Changing a nanobody against a Halothiobacillus DUF2288 protein

The starting design is a 119-residue nanobody (VHH) that rests all three CDR loops against a DUF2288 domain-containing protein from Halothiobacillus. All structures and effects on binding here are computed from a model's assessment of the interface, not measured.

Target sequence: MTNELFPDDLSPDDLTPEERWSLFAGQTARIEWRELAPLFARGQVVLVDPALDLVDVAVAVADDNKSLVESWMQKAQFGLLDTKTAGTWAEGHTPIWAVVVHPWVLAQARQIQ

Starting design: QVQLQESGGGLVQSGGSLRLSCAASRNISDFFGMGWYRQAPGNQRELVASIYGNGNKKYVDSVKGRFTISRDIAENTVYLQMNSLNPEDTAVYYCKGEDLIGFKEYDYWGKGTQVTVSS

In silico complex, binder last:
């Protein structure tokens, strides 16, 4: 008699939405424009509206929730980072929070307070 | 842990073509970017071409229209098709893999392959 042991392969794709939320919450970080600028130049930065919870958006993207993402895009709450906003971020002390959801970086400006 | 191995270098006459291959030990779709760099003796290593996880490509001006970067995810391989070679293209060519985990950058390099273009 043989027991088949299937090793647990833990990756973001194998997690429940709640587990994925916790993973992305722990990986969300404040970032300086200098670190983001090369990714922006590659077209890999997505702008997320400040009204949205960045981690909720990360989970939706990782879950391939197309209808939710499309609804945000139609409301201009989600899309590739535009040159005007990038220029604003490059000039000032805009606090930027970001999370990696491969192959994208989701970024959001936040006011402190 | 990540291994990159270049192949396809060699001696070629001016005007000729070569195709470089970079085989990865890990799924290349998981890199944030991959690319080819080159270094001639006495020079700094310079970018030649990049392909990013979203499919976007970048070329240094001196190779635009002559070189094409591509990838085959099933074969875990990135290619550099080099056409219309000239002696200024003579260099060691290196494959680079870039990863971004929690905003920590991880760069992986191959050992390089020599390309020599005779006049």

Numbering runs sequentially along each chain, with no antibody scheme, and residues belong to the binder unless marked as the target's. In CDR1, F32 nestles among target L39, Q44, V100, H102, P103, W104 and V105. Its backbone hydrogen-bonds to target Q44, and that of D30 to target H102. In CDR2, Y52 lies against target R42, whose backbone hydrogen-bonds with N54 and N56. In CDR3, E98 forms a salt bridge with that same arginine, while L100 and F103 cover largely nonpolar surface around target V100.

Each design is built on the current lead and compared with it, beginning with the starting design.

1. Q: What does L100R/F103M do?
A: It is predicted to be very harmful, and the current lead stays. L100 rests on target L39 and V100, and F103 on target A29, I31, A98, V99, V100 and V105, but the new design cannot be placed reliably. A charged arginine probably suits that greasy surface poorly, though the methionine may share the blame.

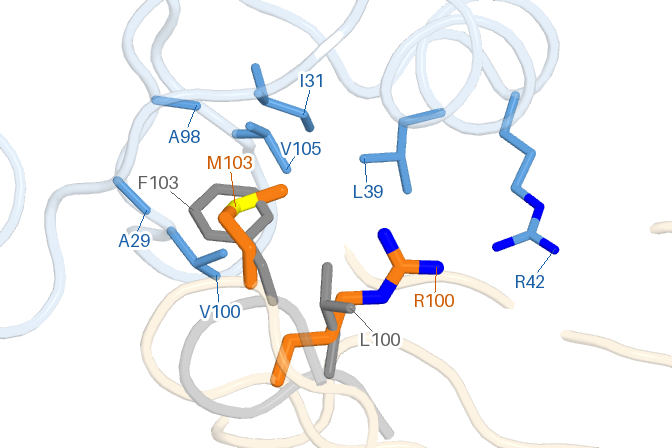
L100R/F103M near target A29, I31, L39 and V100, with old side chains gray, new ones orange and target residues blue. These views use one predicted model apiece and draw its polar contacts as dashes; the description keeps to bonds found in a majority of the models.

2. Q: How does G53S/N54S fare in CDR2?
A: This design is expected to be a much weaker binder and is dropped. G53 grazes target Q44 and P103, while N54 hydrogen-bonds to the backbone of target R42 and G43 and leans on target Q44 and W104. With the serines, no dependable pose emerges. Serine may be too short to replace the asparagine, or may crowd a turn that needs glycine.

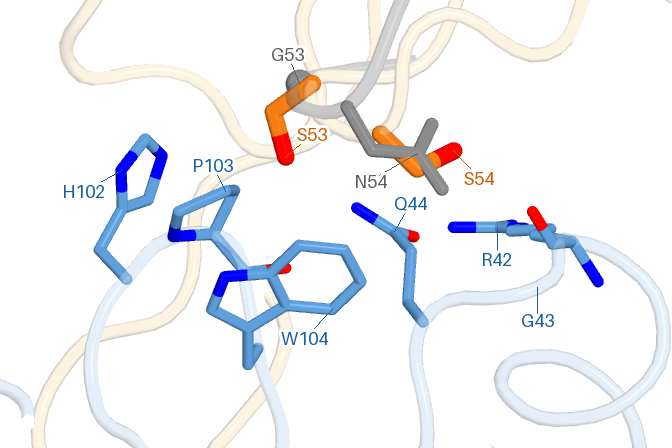
G53S/N54S laid onto the earlier design's pose, near target R42, G43, Q44 and W104.

3. Q: What happens with F32L in CDR1?
A: The change is predicted to be very helpful, and this design becomes the current lead. Leucine keeps the backbone hydrogen bond to target Q44 and contact with target V100, H102 and P103, giving up the ring's wider reach. D99 now meets target H102, while L100 eases away from target V100. The gain belongs to this change alone, perhaps because a smaller nonpolar side chain lets the loops settle more comfortably.

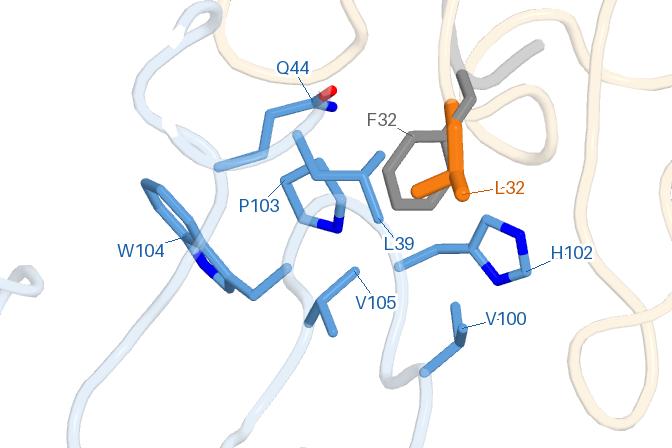
F32L among target L39, Q44, V100, H102 and P103.

4. Q: What follows from L100F/F103T in CDR3?
A: A weaker binder is expected, so the current lead stands. F100 presses on target L39, which leucine only brushes. T103 keeps contact with target A29, I31 and A98 and hydrogen-bonds to the backbone of target R30, but loses target V99, V100 and V105. Either that loss or the added bulk at 100 could be responsible.

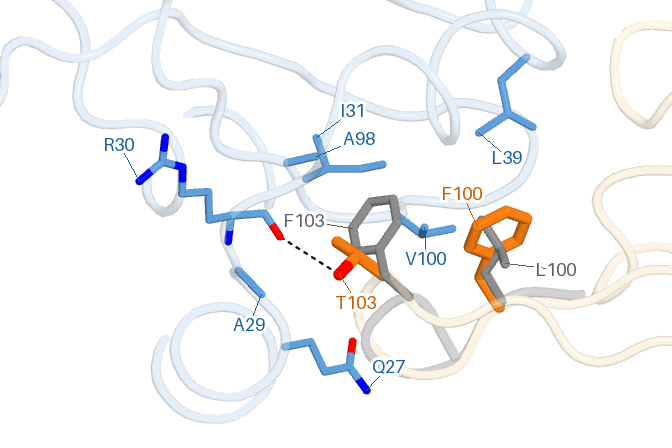
L100F/F103T near target A29, R30, I31, L39 and A98.

5. Q: How does G102N/F103L compare?
A: It is expected to be a stronger binder, and both changes carry forward. N102 skims target G26 and Q27, where glycine skims only the latter. L103 retains just target A29 and A98 from the phenylalanine's broad footprint, and L100 takes over from L32 against target V100. These contacts do not clearly explain the gain, and neither change can be credited alone.

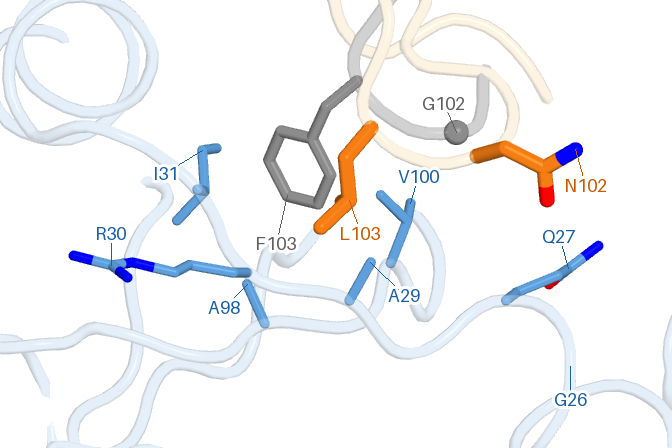
G102N/F103L near target G26, Q27, A29 and A98.

6. Q: What is the effect of F31L/L32M?
A: The pair is predicted to be harmless but brings no gain, so it is not kept. Position 31 stays at the fringe, near target H102. M32 preserves the backbone hydrogen bond and contact with target H102 and P103, trading target L39 for Q44, while L103 picks up target I31. Flexible, nonpolar methionine seems a fair substitute for leucine.

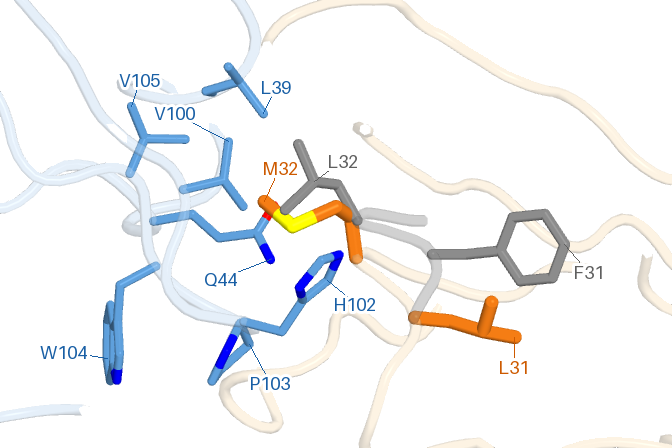
F31L/L32M near target L39, Q44, H102 and P103.

7. Q: What does F31I/Y52W do?
A: The design is expected to be a far weaker binder and is set aside. I31 only brushes target H102, as F31 does, and W52 lies against target R42, as Y52 does, yet the nanobody shifts position. The larger ring may not fit the original arrangement, but the contacts leave the cause open.

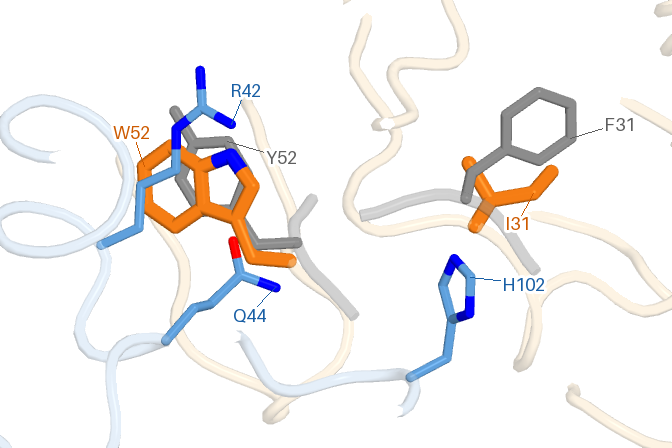
F31I/Y52W with target R42, Q44 and H102.

8. Q: How does L32M/K57T fare?
A: These changes are predicted to be neutral, leaving the current lead in place. M32 again trades target L39 for Q44, and L103 again gains target I31. Neither lysine nor threonine at 57 makes lasting contact with the target. This supports the inference that position 32 tolerates methionine.

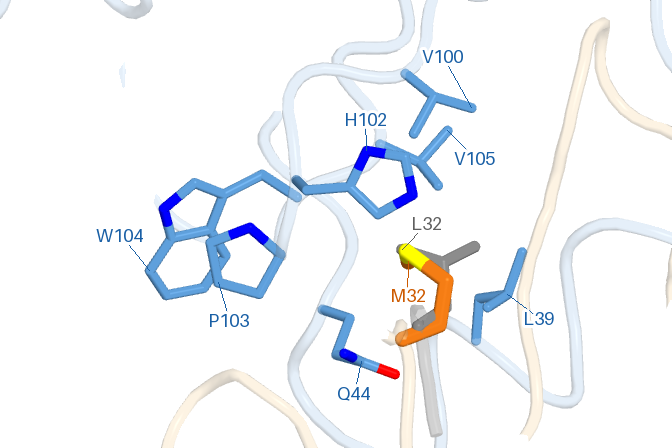
L32M among target L39, Q44, H102 and P103.

9. Q: What happens with L32I/L103K?
A: A much weaker binder is expected, and neither change is kept. In the current lead, L32 touches target L39, H102 and P103, and L103 touches target A29 and A98. The new design finds no reliable placement. Lysine may bring charge into a nonpolar patch, and isoleucine's branch next to the backbone may fit poorly.

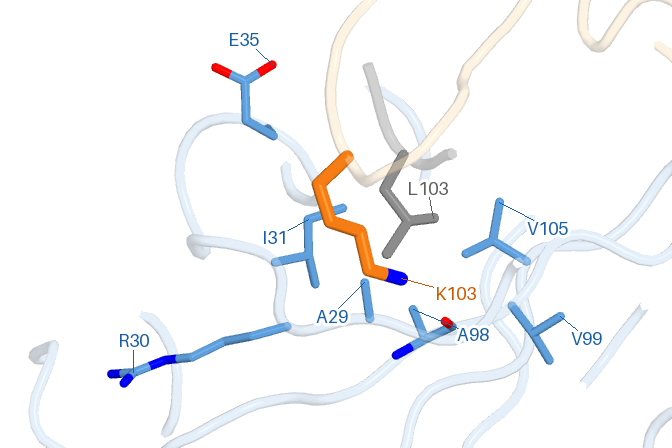
L103K laid onto the earlier design's pose, near target A29, I31, E35 and A98.

10. Q: How does L32F/L103M compare?
A: It is predicted to be harmful, so the current lead holds. F32 regains its broad starting footprint, M103 leaves target A29 for I31, V100 and V105 while keeping target A98, and L100 gains target L39. However, D99 loses a hydrogen bond to target H102. The outcome agrees with the earlier preference for leucine at 32, although methionine may contribute.

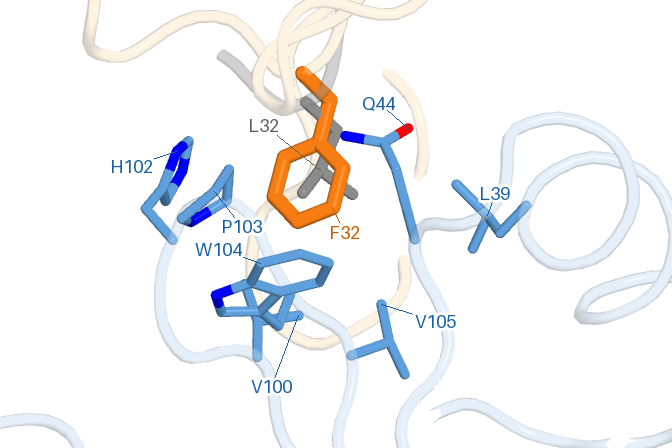
L32F among target L39, Q44, H102, W104 and V105.

11. Q: What follows from L103S/Y106V?
A: This design is expected to be a stronger binder and becomes the current lead. Where leucine rests on target A29 and A98, serine hydrogen-bonds to the backbone of target A29 and R30 and touches target A29 and I31. L32 gains target V105, and L100 gains target L39 and V105. A small hydroxyl group plausibly suits this exposed backbone. Position 106 has no lasting target contact before or after, but an indirect contribution remains possible.

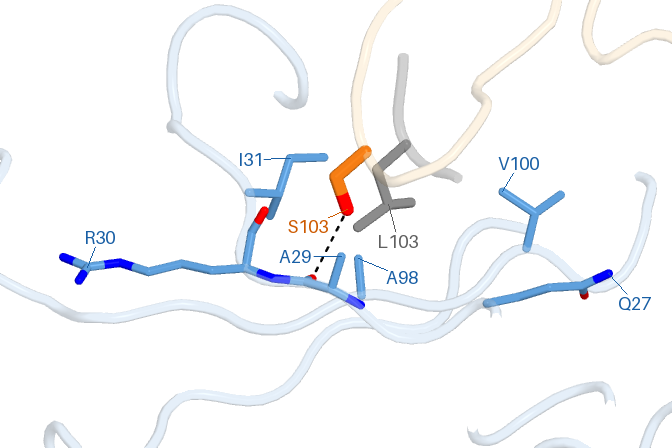
L103S near target A29, R30, I31 and A98.

12. Q: What is the effect of N56W/E105N?
A: The pair is predicted to be very harmful and is discarded. The nanobody moves, and W56 meets target P12 and V101 in place of the asparagine's hydrogen bond to the backbone of target R42. N105 removes a like-charge pairing with target E35, but the backbone hydrogen bond to that residue disappears too. Bulky tryptophan may dislodge CDR2, though the two effects cannot be separated.

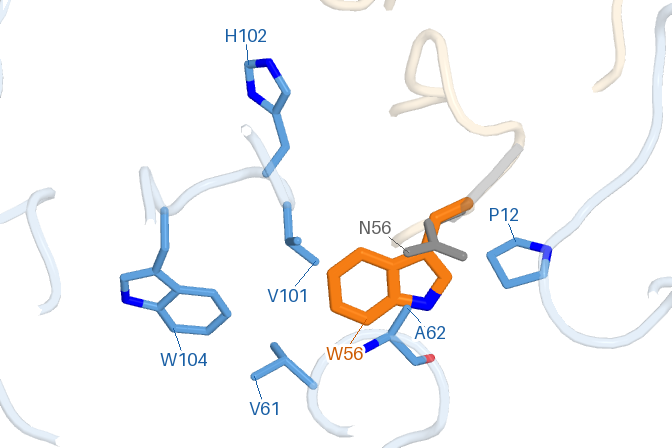
N56W with the old binder laid onto the new pose, near target P12, V101 and H102.

13. Q: What does N54I/S103N do?
A: The result is expected to be a far weaker binder, and the current lead stays. N54 hydrogen-bonds to the target backbone at R42 and G43, as S103 does at target A29 and R30, but their replacements yield no trustworthy pose. Isoleucine's side chain cannot form such bonds, and asparagine may be too long to mimic serine.

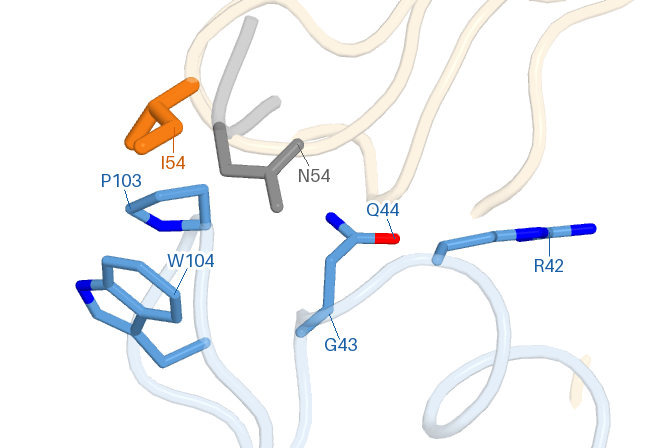
N54I laid onto the earlier design's pose, near target R42, G43 and W104.

14. Q: How does D99A fare?
A: On its own, this change is predicted to be very harmful, and it is not kept. Aspartate hydrogen-bonds to target H102, and with alanine the nanobody cannot be placed with confidence. Losing that bond is a likely cause, though the carboxylate may also help shape CDR3.

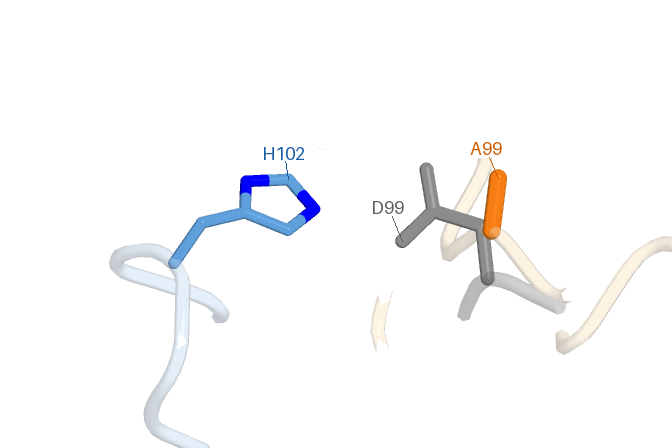
D99A laid onto the earlier design's pose, beside target H102.

15. Q: What happens with L32I/S103F?
A: A much weaker binder is expected, so the current lead remains. F103 covers target I31, A98, V99, V100 and V105 but forfeits serine's hydrogen bonds. I32 loses target H102 and V105, and both it and N54 now lean on target Q44. L100 also loses target V105, and E105 parts from target E35. The ring's nonpolar contact apparently cannot offset these losses, which may stem from either change.

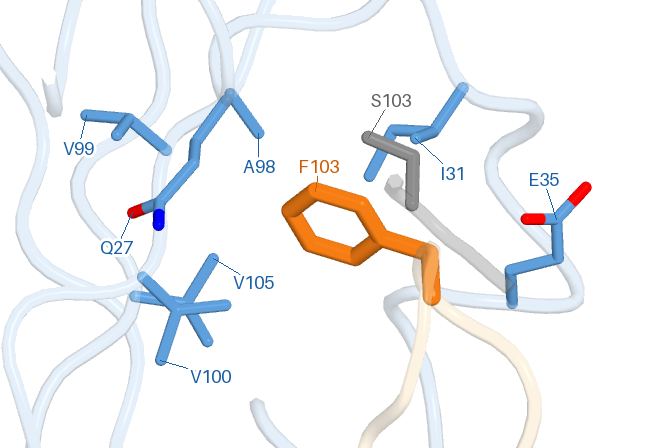
S103F near target I31, A98, V99, V100 and V105.

16. Q: How does S103Q/E105A compare?
A: It is predicted to be very harmful and is dropped. S103 bonds to the backbone of target A29 and R30, and the backbone of E105 to target E35, whereas the new design has no dependable pose. Glutamine may overshoot serine's site. Alanine removes the like charge and could in principle keep a backbone bond, so its role is unclear.

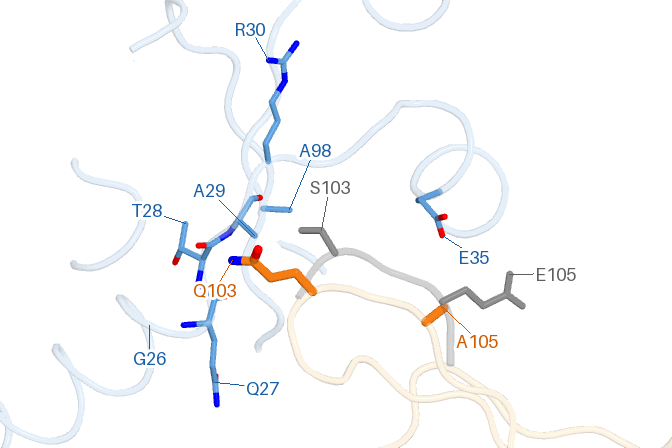
S103Q/E105A laid onto the earlier design's pose, near target A29, R30 and E35.

The best design overall is design 11, which carries F32L/G102N/F103S/Y106V relative to the start. It is expected to be a much stronger binder than the starting design, and its interface is predicted with confidence.

Final design: QVQLQESGGGLVQSGGSLRLSCAASRNISDFLGMGWYRQAPGNQRELVASIYGNGNKKYVDSVKGRFTISRDIAENTVYLQMNSLNPEDTAVYYCKGEDLINSKEVDYWGKGTQVTVSS

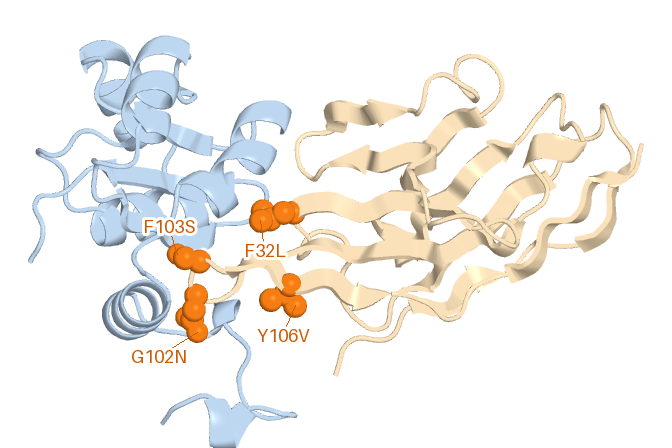
The whole final complex, with the target pale blue, the binder pale orange and side chains that differ from the start as orange spheres.

What does this target want from a binder? The predictions favor moderately sized nonpolar side chains on the surface around target L39, V100, P103 and V105. At binder position 32, leucine is preferred to phenylalanine and methionine is tolerated, while both designs with isoleucine fare badly, each alongside another change. Leucine is also the best-supported choice at 100. At 103, the favored design has a small serine bonding to the backbone of target A29 and R30, accompanied by N102 and V106, although none of these is tested alone.

The predictions also favor keeping the polar anchors. The clearest is D99 against target H102. Others are N54 and N56 along the target backbone at R42, Y52 and the untested E98 against that arginine, and the backbone bond from E105 to target E35. Paired changes suggest avoiding positive charge at 100 or 103, an aromatic ring at 100, amide side chains at 103, and tryptophan at 52 or 56. Above all, the predictions discourage giving up hydrogen bonds for a larger nonpolar footprint.